# Antibody Fv substitutions against the protease Prp

Target, the ribosomal processing cysteine protease Prp from Bacillota: MIKVSVSYRGSSILHLSITGHAMSAKRGQDLVCASVSSIATGALNALDRMVSKACDLTLVKGEDALIEIKVLENGNHDVQIILQTVLAQLETIENQYSKYIHIAKQEV

Starting Fv, numbered sequentially along each chain: VH: EVQLVQSGAEVKKPGSSVKVSCKASGYDFINFYIHWVRQAPGQGLEWIGEIDRFYGETNYNQKFKDRATLTVDKSTSTAYMELSSLRSEDTAVYYCARMPSVRKFKIAEYIWGQGTLVTVSS VL: DIQMTQSPSSVSASVGDRVTITCKASQGISNDLAWYQQKPGKSPKLLIYAANILESGVPSRFSDSGSGTDFTLTISSLQPEDFATYFCQQHNNNPFTFGGGTKVEIK

Predicted complex (target, then binder):
């Protein structure tokens, strides 16, 4: 199961992480894993190019695969637009494939 | 898994140029910089510069800025480092690498190519 | 340019020994320090970056401590495969610079 964790302060996302098998394609989960991988890698590339010092970005591949986005510049509008878009895309997948992906949200 | 495979050793005369290739193999959708570093025999490591493999954006060590040219060919996943006006002190092993940088982007698989010996002698 | 001063230049040690290597930056580099292992005829291999993040597959006997300007690599119990040359590298600012290296040899 792909697990997405989102931490908020008010309406602002401060942290987003994705764990599970999002970076590998296997069996009947291939479409969900490929969709999440595309969204996640696109998010990393966009944040790195457009707001390169505004977030700490981490990619770990392999059995302990992790994508982690930690917001450093609170109040950066472009960061929030990118992260809210990423979340909306992940929610679109979860809405139809909740057996394979779960999004947990918490206030901090 | 990404591997960086470099072109073979070269022997060059002073005043000429050398172009070293660095082919990335494996599957990777993430943009990252390819760095170039050299190591003269029995010496430490010296950073030449970096190039972003998607957009070809470069940053050079000022020491090499007038002589080094970094390029990428996305169709072959190959980065190139060209060094012109070669001198005997340019004799070194030249590496391409994915390595930590000023960017706040941490990739768990930082890797170096096998190295390319460039010998400059008359 | 940020100068990286590494010491000692060599150390003789036995399997099982604790080995420490120090690296000093000429100005503050926060936690932007990496450690590499290099064996003869081979390219460098990353061990630790951001001063405390072990690269995937690196044994837990490798650790570092420090921040700002003074950093220490520790090998808690030296193994036969650990005999190599070790380099520090700052990744705080261009040009990225390396320490002069520390050769760890069999006693």
């Amino acid at each position: 199961m792909i697990k997405v964790s989102v931490s908020y302060r008010g309406s602002s996302i401060l942290h987003l992480s994705i764990t599970g098998h999002a970076m590998s394609a296997k069996r009947g989960q291939d479409l969900v894993c490929a969709s999440v991988s595309s969204i996640a890698t696109g998010a990393l590339n966009a944040l790195d190019r457009m707001v390169s010092k505004a977030c700490d970005l981490t990619l770990v591949k392999g059995e302990d695969a992790l994508i982690e986005i930690k917001v450093l510049e609170n109040g950066n509008h472009d960061v929030q637009i990118i992260l809210q878009t990423v979340l909306a895309q992940l929610e679109t997948i979860e809405n139809q494939y909740s057996k394979y992906i779960h999004i947990a949200k918490q206030e901090v | 898994e990404v591997q960086l495979v470099q072109s073979g050793a070269e022997v060059k005369k002073p005043g000429s140029s050398v172009k070293v290739s660095c082919k990335a193999s494996g599957y990777d959708f993430i943009n990252f910089y390819i760095h170039w570093v050299r190591q003269a025999p029995g010496q430490g490591l010296e950073w030449i510069g970096e190039i972003d493999r998607f957009y070809g954006e470069t940053n050079y060590n000022q020491k090499f800025k007038d002589r080094a040219t970094l390029t990428v060919d996305k169709s072959t996943s190959t980065a190139y480092m060209e060094l012109s006006s070669l001198r005997s002190e340019d004799t070194a092993v030249y590496y391409c690498a994915r390595m930590p940088s000023v960017r706040k982007f941490k990739i768990a698989e930082y890797i170096w190519g096998q190295g390319t010996l460039v010998t400059v002698s008359s | 340019d940020i100068q990286m001063t590494q010491s000692p230049s060599s150390v003789s040690a036995s399997v099982g020994d604790r080995v420490t290597i120090t690296c000093k930056a000429s100005q503050g580099i926060s936690n932007d320090l990496a450690w590499y292992q290099q064996k003869p005829g081979k390219s460098p291999k990353l061990l630790i970056y951001a001063a405390n993040i072990l690269e995937s597959g690196v044994p837990s006997r490798f650790s570092d401590s420090g921040s700002g300007t003074d950093f220490t690599l520790t090998i808690s119990s030296l193994q036969p495969e650990d005999f190599a040359t070790y380099f520090c590298q700052q990744h705080n600012n261009n040009p990225f610079t390396f320490g002069g290296g520390t050769k760890v040899e069999i006693k």

All structures and binding outcomes here are computed predictions, not experimental measurements.

## Round 1

Q: Does VH A108N cost any predicted binding?

A: No, it brings a large predicted gain and becomes the baseline. With alanine at this CDR-H3 position, the Fv cannot be placed reliably on Prp. Asparagine rests against target V60 and hydrogen-bonds to the backbone of target K61, while its main chain pairs with target L59. These contacts probably anchor the loop along the target strand.

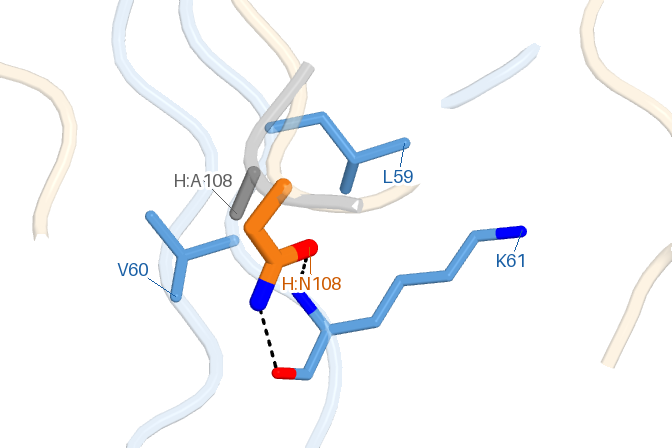
VH A108N beside target L59, V60 and K61, with the old side chain gray, the new one orange and target residues blue. In every panel, a dashed line is a polar contact in that particular model; the text follows the consensus of the predictions, so the two can differ.

## Round 2

Q: How does VH R103E fare against the baseline?

A: It is predicted to fare far worse. The CDR-H3 arginine forms a salt bridge with target D48, whereas glutamate only grazes target N45 and would likely be repelled by that aspartate. The Fv shifts, and although VH K104 takes over the bridge, several other contacts disappear.

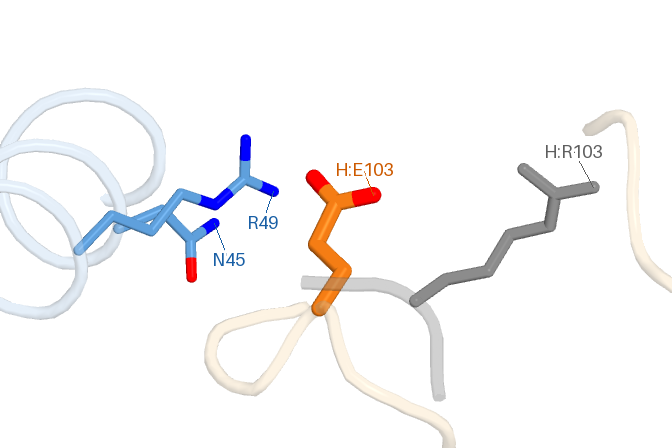
VH R103E near target N45 and R49, with the old binder overlaid on the new pose.

## Round 3

Q: Is VH N108G expected to enhance or reduce affinity?

A: It is expected to reduce it sharply. Asparagine holds target L59, V60 and K61, but with glycine no dependable binding geometry emerges. Alanine has the same problem, which suggests that the missing side chain matters beyond any flexibility glycine adds.

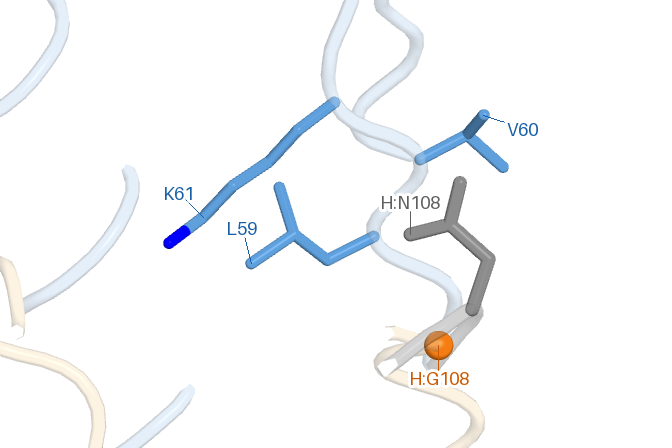
VH N108G with target L59, V60 and K61.

## Round 4

Q: Does VH F105I undermine what the baseline does well?

A: No, it improves predicted binding and is carried forward. Both residues at this CDR-H3 position sit against target L44, D48 and L57, so the smaller, branched isoleucine may simply fit better. Nearby, the salt bridge to target D48 passes from VH R103 to VH K104, which gives up its backbone bond to target L57.

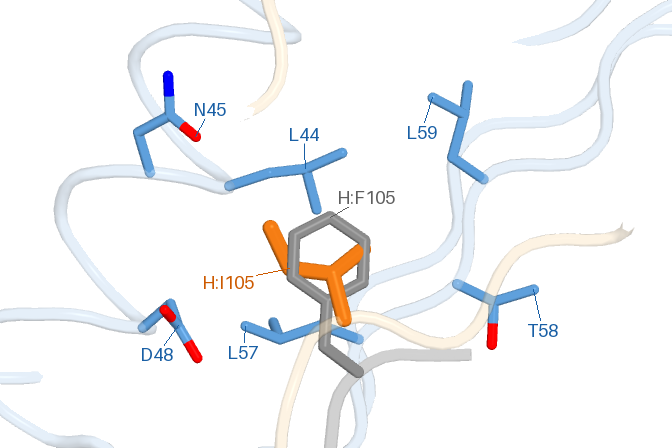
VH F105I among target L44, D48, L57 and their neighbors.

## Round 5

Q: Does the VH I30L variant gain or lose affinity?

A: Neither: predicted affinity is about the same, and the baseline keeps isoleucine. In CDR-H1, leucine retains the contacts with target L44 and L59 but drops target T41, while VH F29 moves from target T41 to S38. This largely nonpolar patch seems to accept either shape.

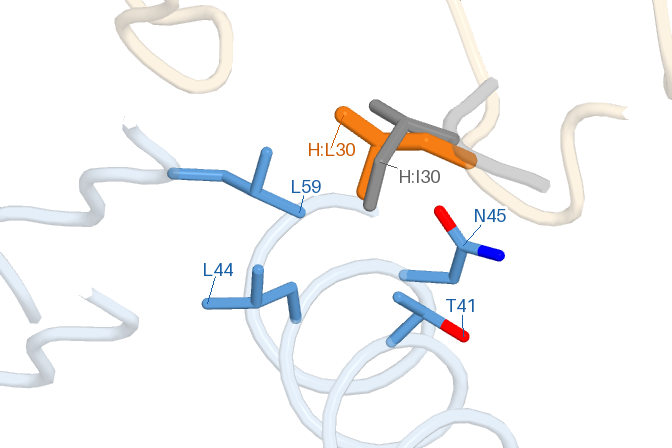
VH I30L with target T41, L44, N45 and L59.

## Round 6

Q: What does VH D28N/F29L do to binding?

A: It weakens predicted binding. Neutral asparagine loses the salt bridge from VH D28 to target K61. Leucine keeps the backbone hydrogen bond from VH position 29 to target N45, but lacks the ring's contact with target T41. Either CDR-H1 loss could be responsible.

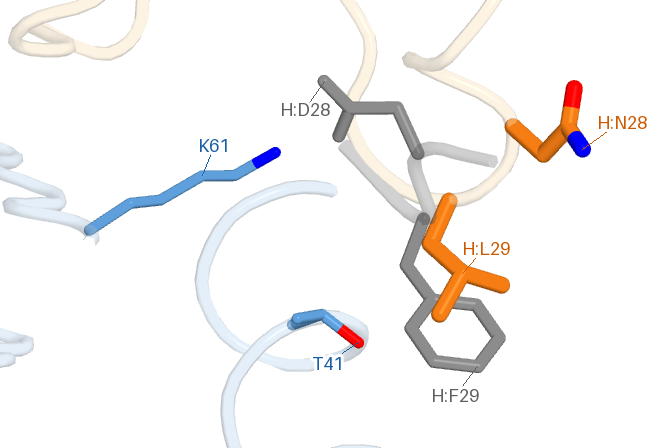
VH D28N/F29L with target T41 and K61.

## Round 7

Q: Does VH R98K/I107L carry a binding cost?

A: Yes, predicted binding falls. In CDR-H3, lysine removes the close approach of VH R98 to the similarly charged target K61, which would ordinarily help. Leucine lies against target L59 just as isoleucine does. The contacts do not explain this loss.

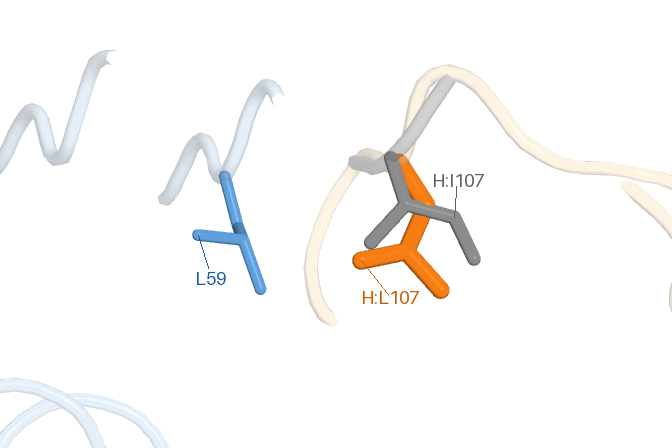
VH I107L beside target L59.

## Round 8

Q: How does VH F29Y/N31Y compare with the baseline?

A: Its modelled binding is far worse. VH F29 presses on target T41 and bonds through its backbone to target N45, but tyrosine only brushes them. At VH position 31, another backbone hydrogen bond to target N45 gives way to simple packing. The two larger side chains may pry CDR-H1 away from the target helix.

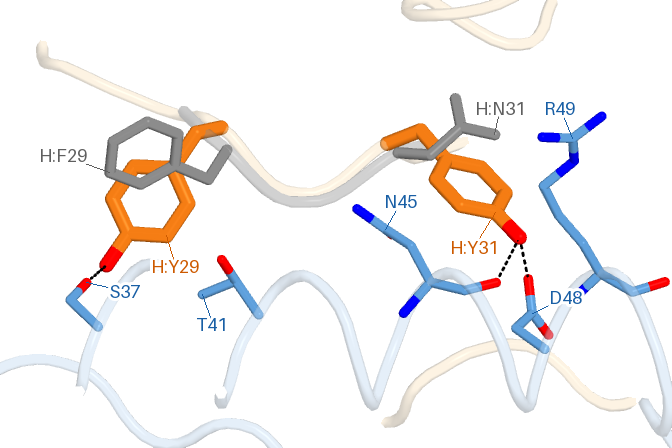
VH F29Y/N31Y with target S37, T41, N45, D48 and R49.

## Round 9

Q: Should VH E109D/VL F96L be expected to raise or lower affinity?

A: It is expected to raise it, and both substitutions join the baseline. The CDR-H3 glutamate hardly meets target K61, while the shorter aspartate settles against it and forms a salt bridge. VL position 96, in CDR-L3, has no consistent target contact before or after. The bridge is a plausible cause, but neither substitution is tested alone.

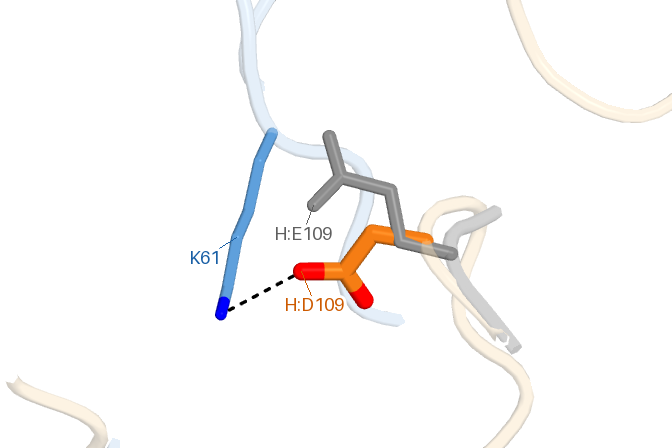
VH E109D beside target K61.

## Round 10

Q: Does VH E57Y erode the baseline's hold on Prp?

A: Yes, predicted binding drops steeply. The CDR-H2 glutamate forms a salt bridge with target R49, and tyrosine finds no lasting partner. VH Y55 gains a hydrogen bond to that arginine, but this apparently cannot replace the charge pair.

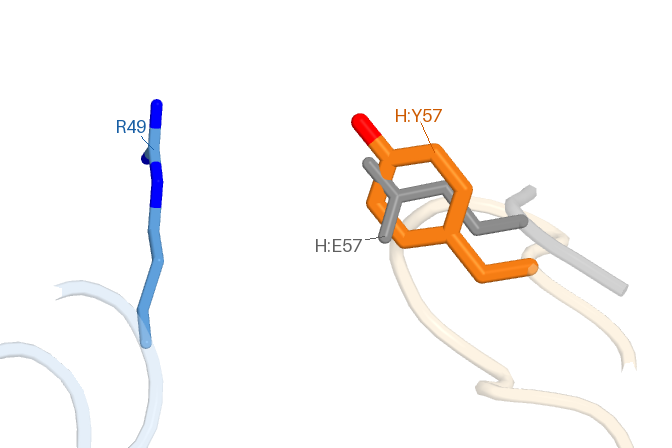
VH E57Y beside target R49.

## Round 11

Q: Is affinity gained or lost with VH I30Q/Y55E?

A: A great deal of predicted affinity is lost. Polar glutamine keeps isoleucine's contacts with target T41 and L59 but leaves target L44. In CDR-H2, the tyrosine lying against target R49 becomes a glutamate that scarcely reaches it, and the bridge from VH E57 also breaks. An extra acid near an arginine does not guarantee a charge pair, though either substitution could drive the loss.

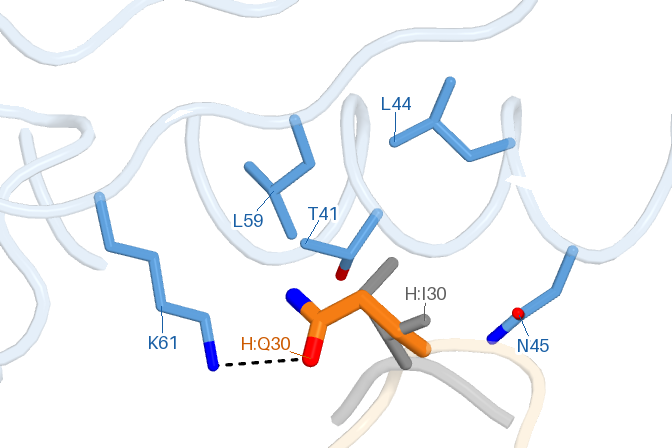
VH I30Q among target T41, L44, N45, L59 and K61.

## Round 12

Q: What effect does VH K106R/Y110F have on binding?

A: It greatly weakens computed binding. In CDR-H3, arginine preserves lysine's main-chain hydrogen bonds with target L57 and L59, yet loses the salt bridge to target D56. VH I105 also slips off target D48. Side-chain geometry may matter as much as charge here. Neither residue at VH position 110 steadily touches Prp, but an indirect effect remains possible.

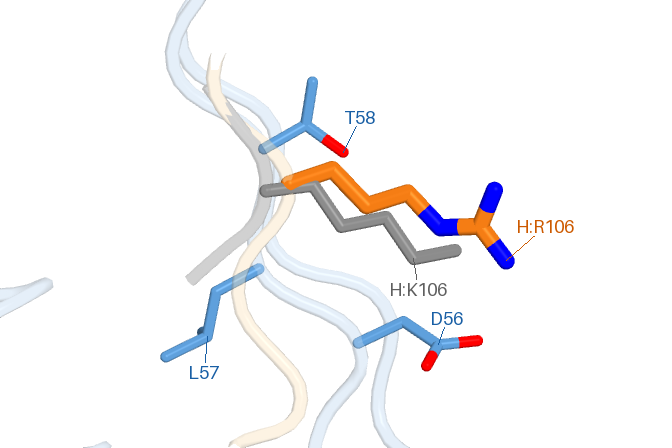
VH K106R with target D56, L57 and T58.

## Round 13

Q: Is VH D28N/R98K expected to be affinity-enhancing or affinity-reducing?

A: It is expected to be strongly reducing. Asparagine again forfeits the salt bridge to target K61, and this time VH K98 stays near that positive charge, as the arginine does. Repulsion without the balancing aspartate may contribute. The bridge from VH K106 to target D56 is lost as well.

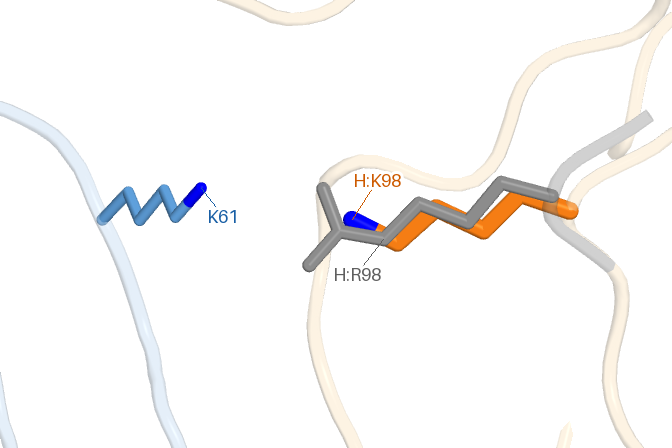
VH R98K beside target K61.

## Round 14

Q: Does VH I105L undermine the baseline's strengths?

A: Yes, predicted binding declines. Isoleucine spans L44 and D48 on the target helix and L57 on the target strand, while leucine reaches only the last. Since isoleucine also outperforms phenylalanine, branching close to the backbone appears to suit this spot.

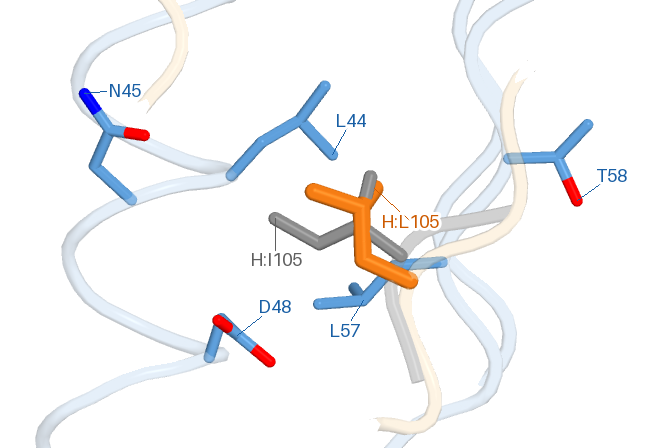
VH I105L among target L44, N45, D48, L57 and T58.

## Round 15

Q: Does VH N31Y alone gain or lose affinity?

A: It loses predicted affinity. The backbone hydrogen bond to target N45 disappears, and tyrosine makes no stable contact in return. CDR-H3 also rearranges, with VH I105 leaving target L44 and D48. This substitution may therefore account for part of the loss in round 8, although the baseline differs.

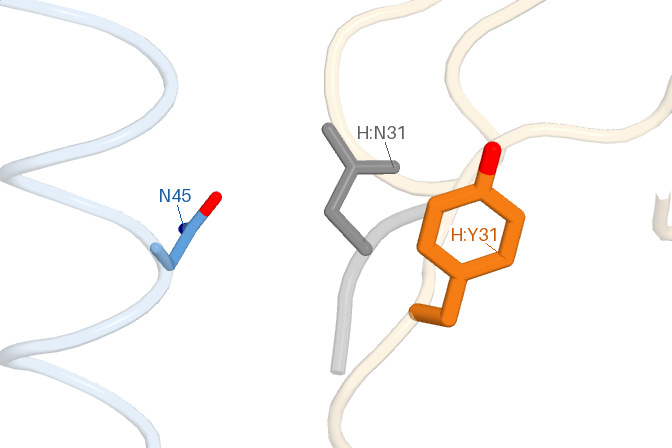
VH N31Y beside target N45.

## Round 16

Q: What does VH N31L do to binding?

A: It weakens modelled binding severely. Leucine does not engage the target, and both VH positions 29 and 31 lose their backbone bonds to target N45. A new salt bridge from VH D52 to target R49 does not compensate. With tyrosine also unfavorable, asparagine may help shape CDR-H1 so its backbone meets the helix.

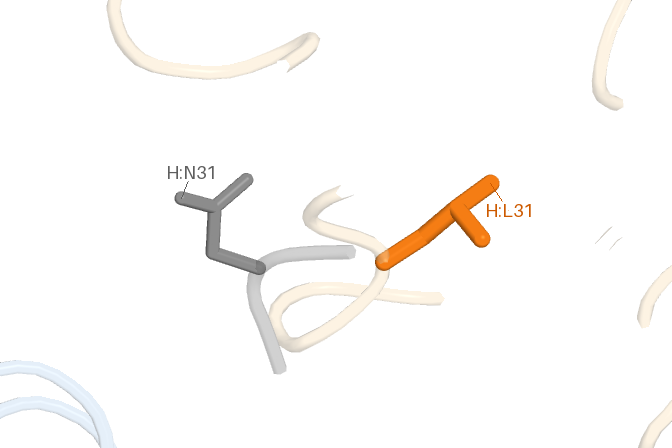
VH N31L, with the old binder overlaid on the new pose and no target residue near enough to draw.

## Round 17

Q: Does VH N108D cost anything in binding?

A: Yes, the predicted cost is large. Aspartate keeps asparagine's contacts with target V60 and K61, and even restores a main-chain bond to target L59 that the current baseline lacks, so local contacts do not explain the result. Further along the loop, VH I105 leaves target L44 and D48, and VH K104 replaces VH K106 at target D56. The added charge may alter how CDR-H3 sits.

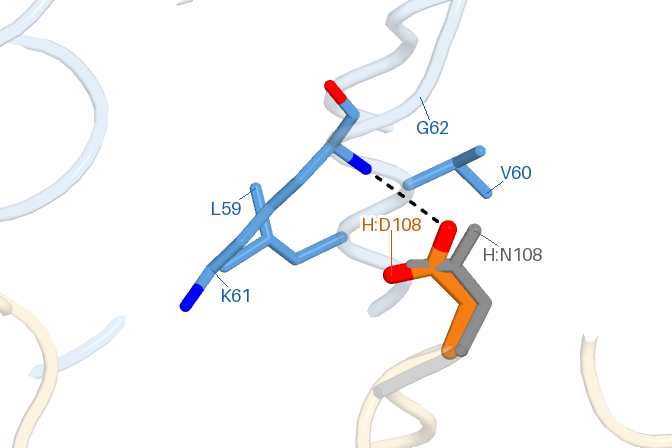
VH N108D with target L59, V60, K61 and G62.

## What Prp wants from a binder

The best design is the round 9 variant, which carries VH F105I/A108N/E109D and VL F96L and is predicted to bind far better than the starting Fv.

Its sequence: VH: EVQLVQSGAEVKKPGSSVKVSCKASGYDFINFYIHWVRQAPGQGLEWIGEIDRFYGETNYNQKFKDRATLTVDKSTSTAYMELSSLRSEDTAVYYCARMPSVRKIKINDYIWGQGTLVTVSS VL: DIQMTQSPSSVSASVGDRVTITCKASQGISNDLAWYQQKPGKSPKLLIYAANILESGVPSRFSDSGSGTDFTLTISSLQPEDFATYFCQQHNNNPLTFGGGTKVEIK

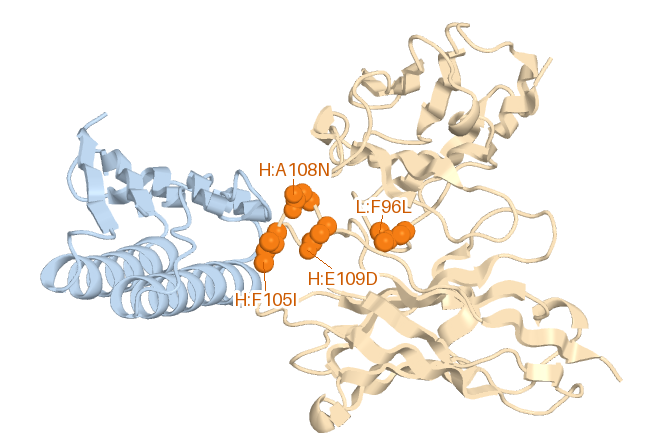
The final complex, with Prp pale blue, the Fv pale orange and side chains that differ from the start as orange spheres.

The predictions favor a CDR-H3 that runs along the target strand from D56 to V60. VH K106 pairs with its backbone and bridges to target D56, while VH I107 covers target L59. The clearest preferences in this loop are asparagine at VH 108, isoleucine at VH 105 between helix and strand, and arginine over glutamate at VH 103, which again bridges to target D48 in the final model.

Along the target helix, the favored arrangement has VH F29 against target T41, isoleucine or leucine at VH 30 against target L44, and VH N31 presenting its backbone to target N45. Acids meet the target's positive charges: VH E57 pairs with target R49, alongside the ring of VH Y55, and VH D28 and D109 pair with target K61. Support for those two aspartates, and for VH F29, Y55, K106 and I107, comes only from modelled contacts and paired substitutions.

The predictions disfavor alanine, glycine or aspartate at VH 108, leucine or phenylalanine at VH 105, tyrosine or leucine at VH 31, and giving up the charge pairs at VH 57 and 103. Even conservative substitutions need checking, because similar side chains can reach different parts of this surface.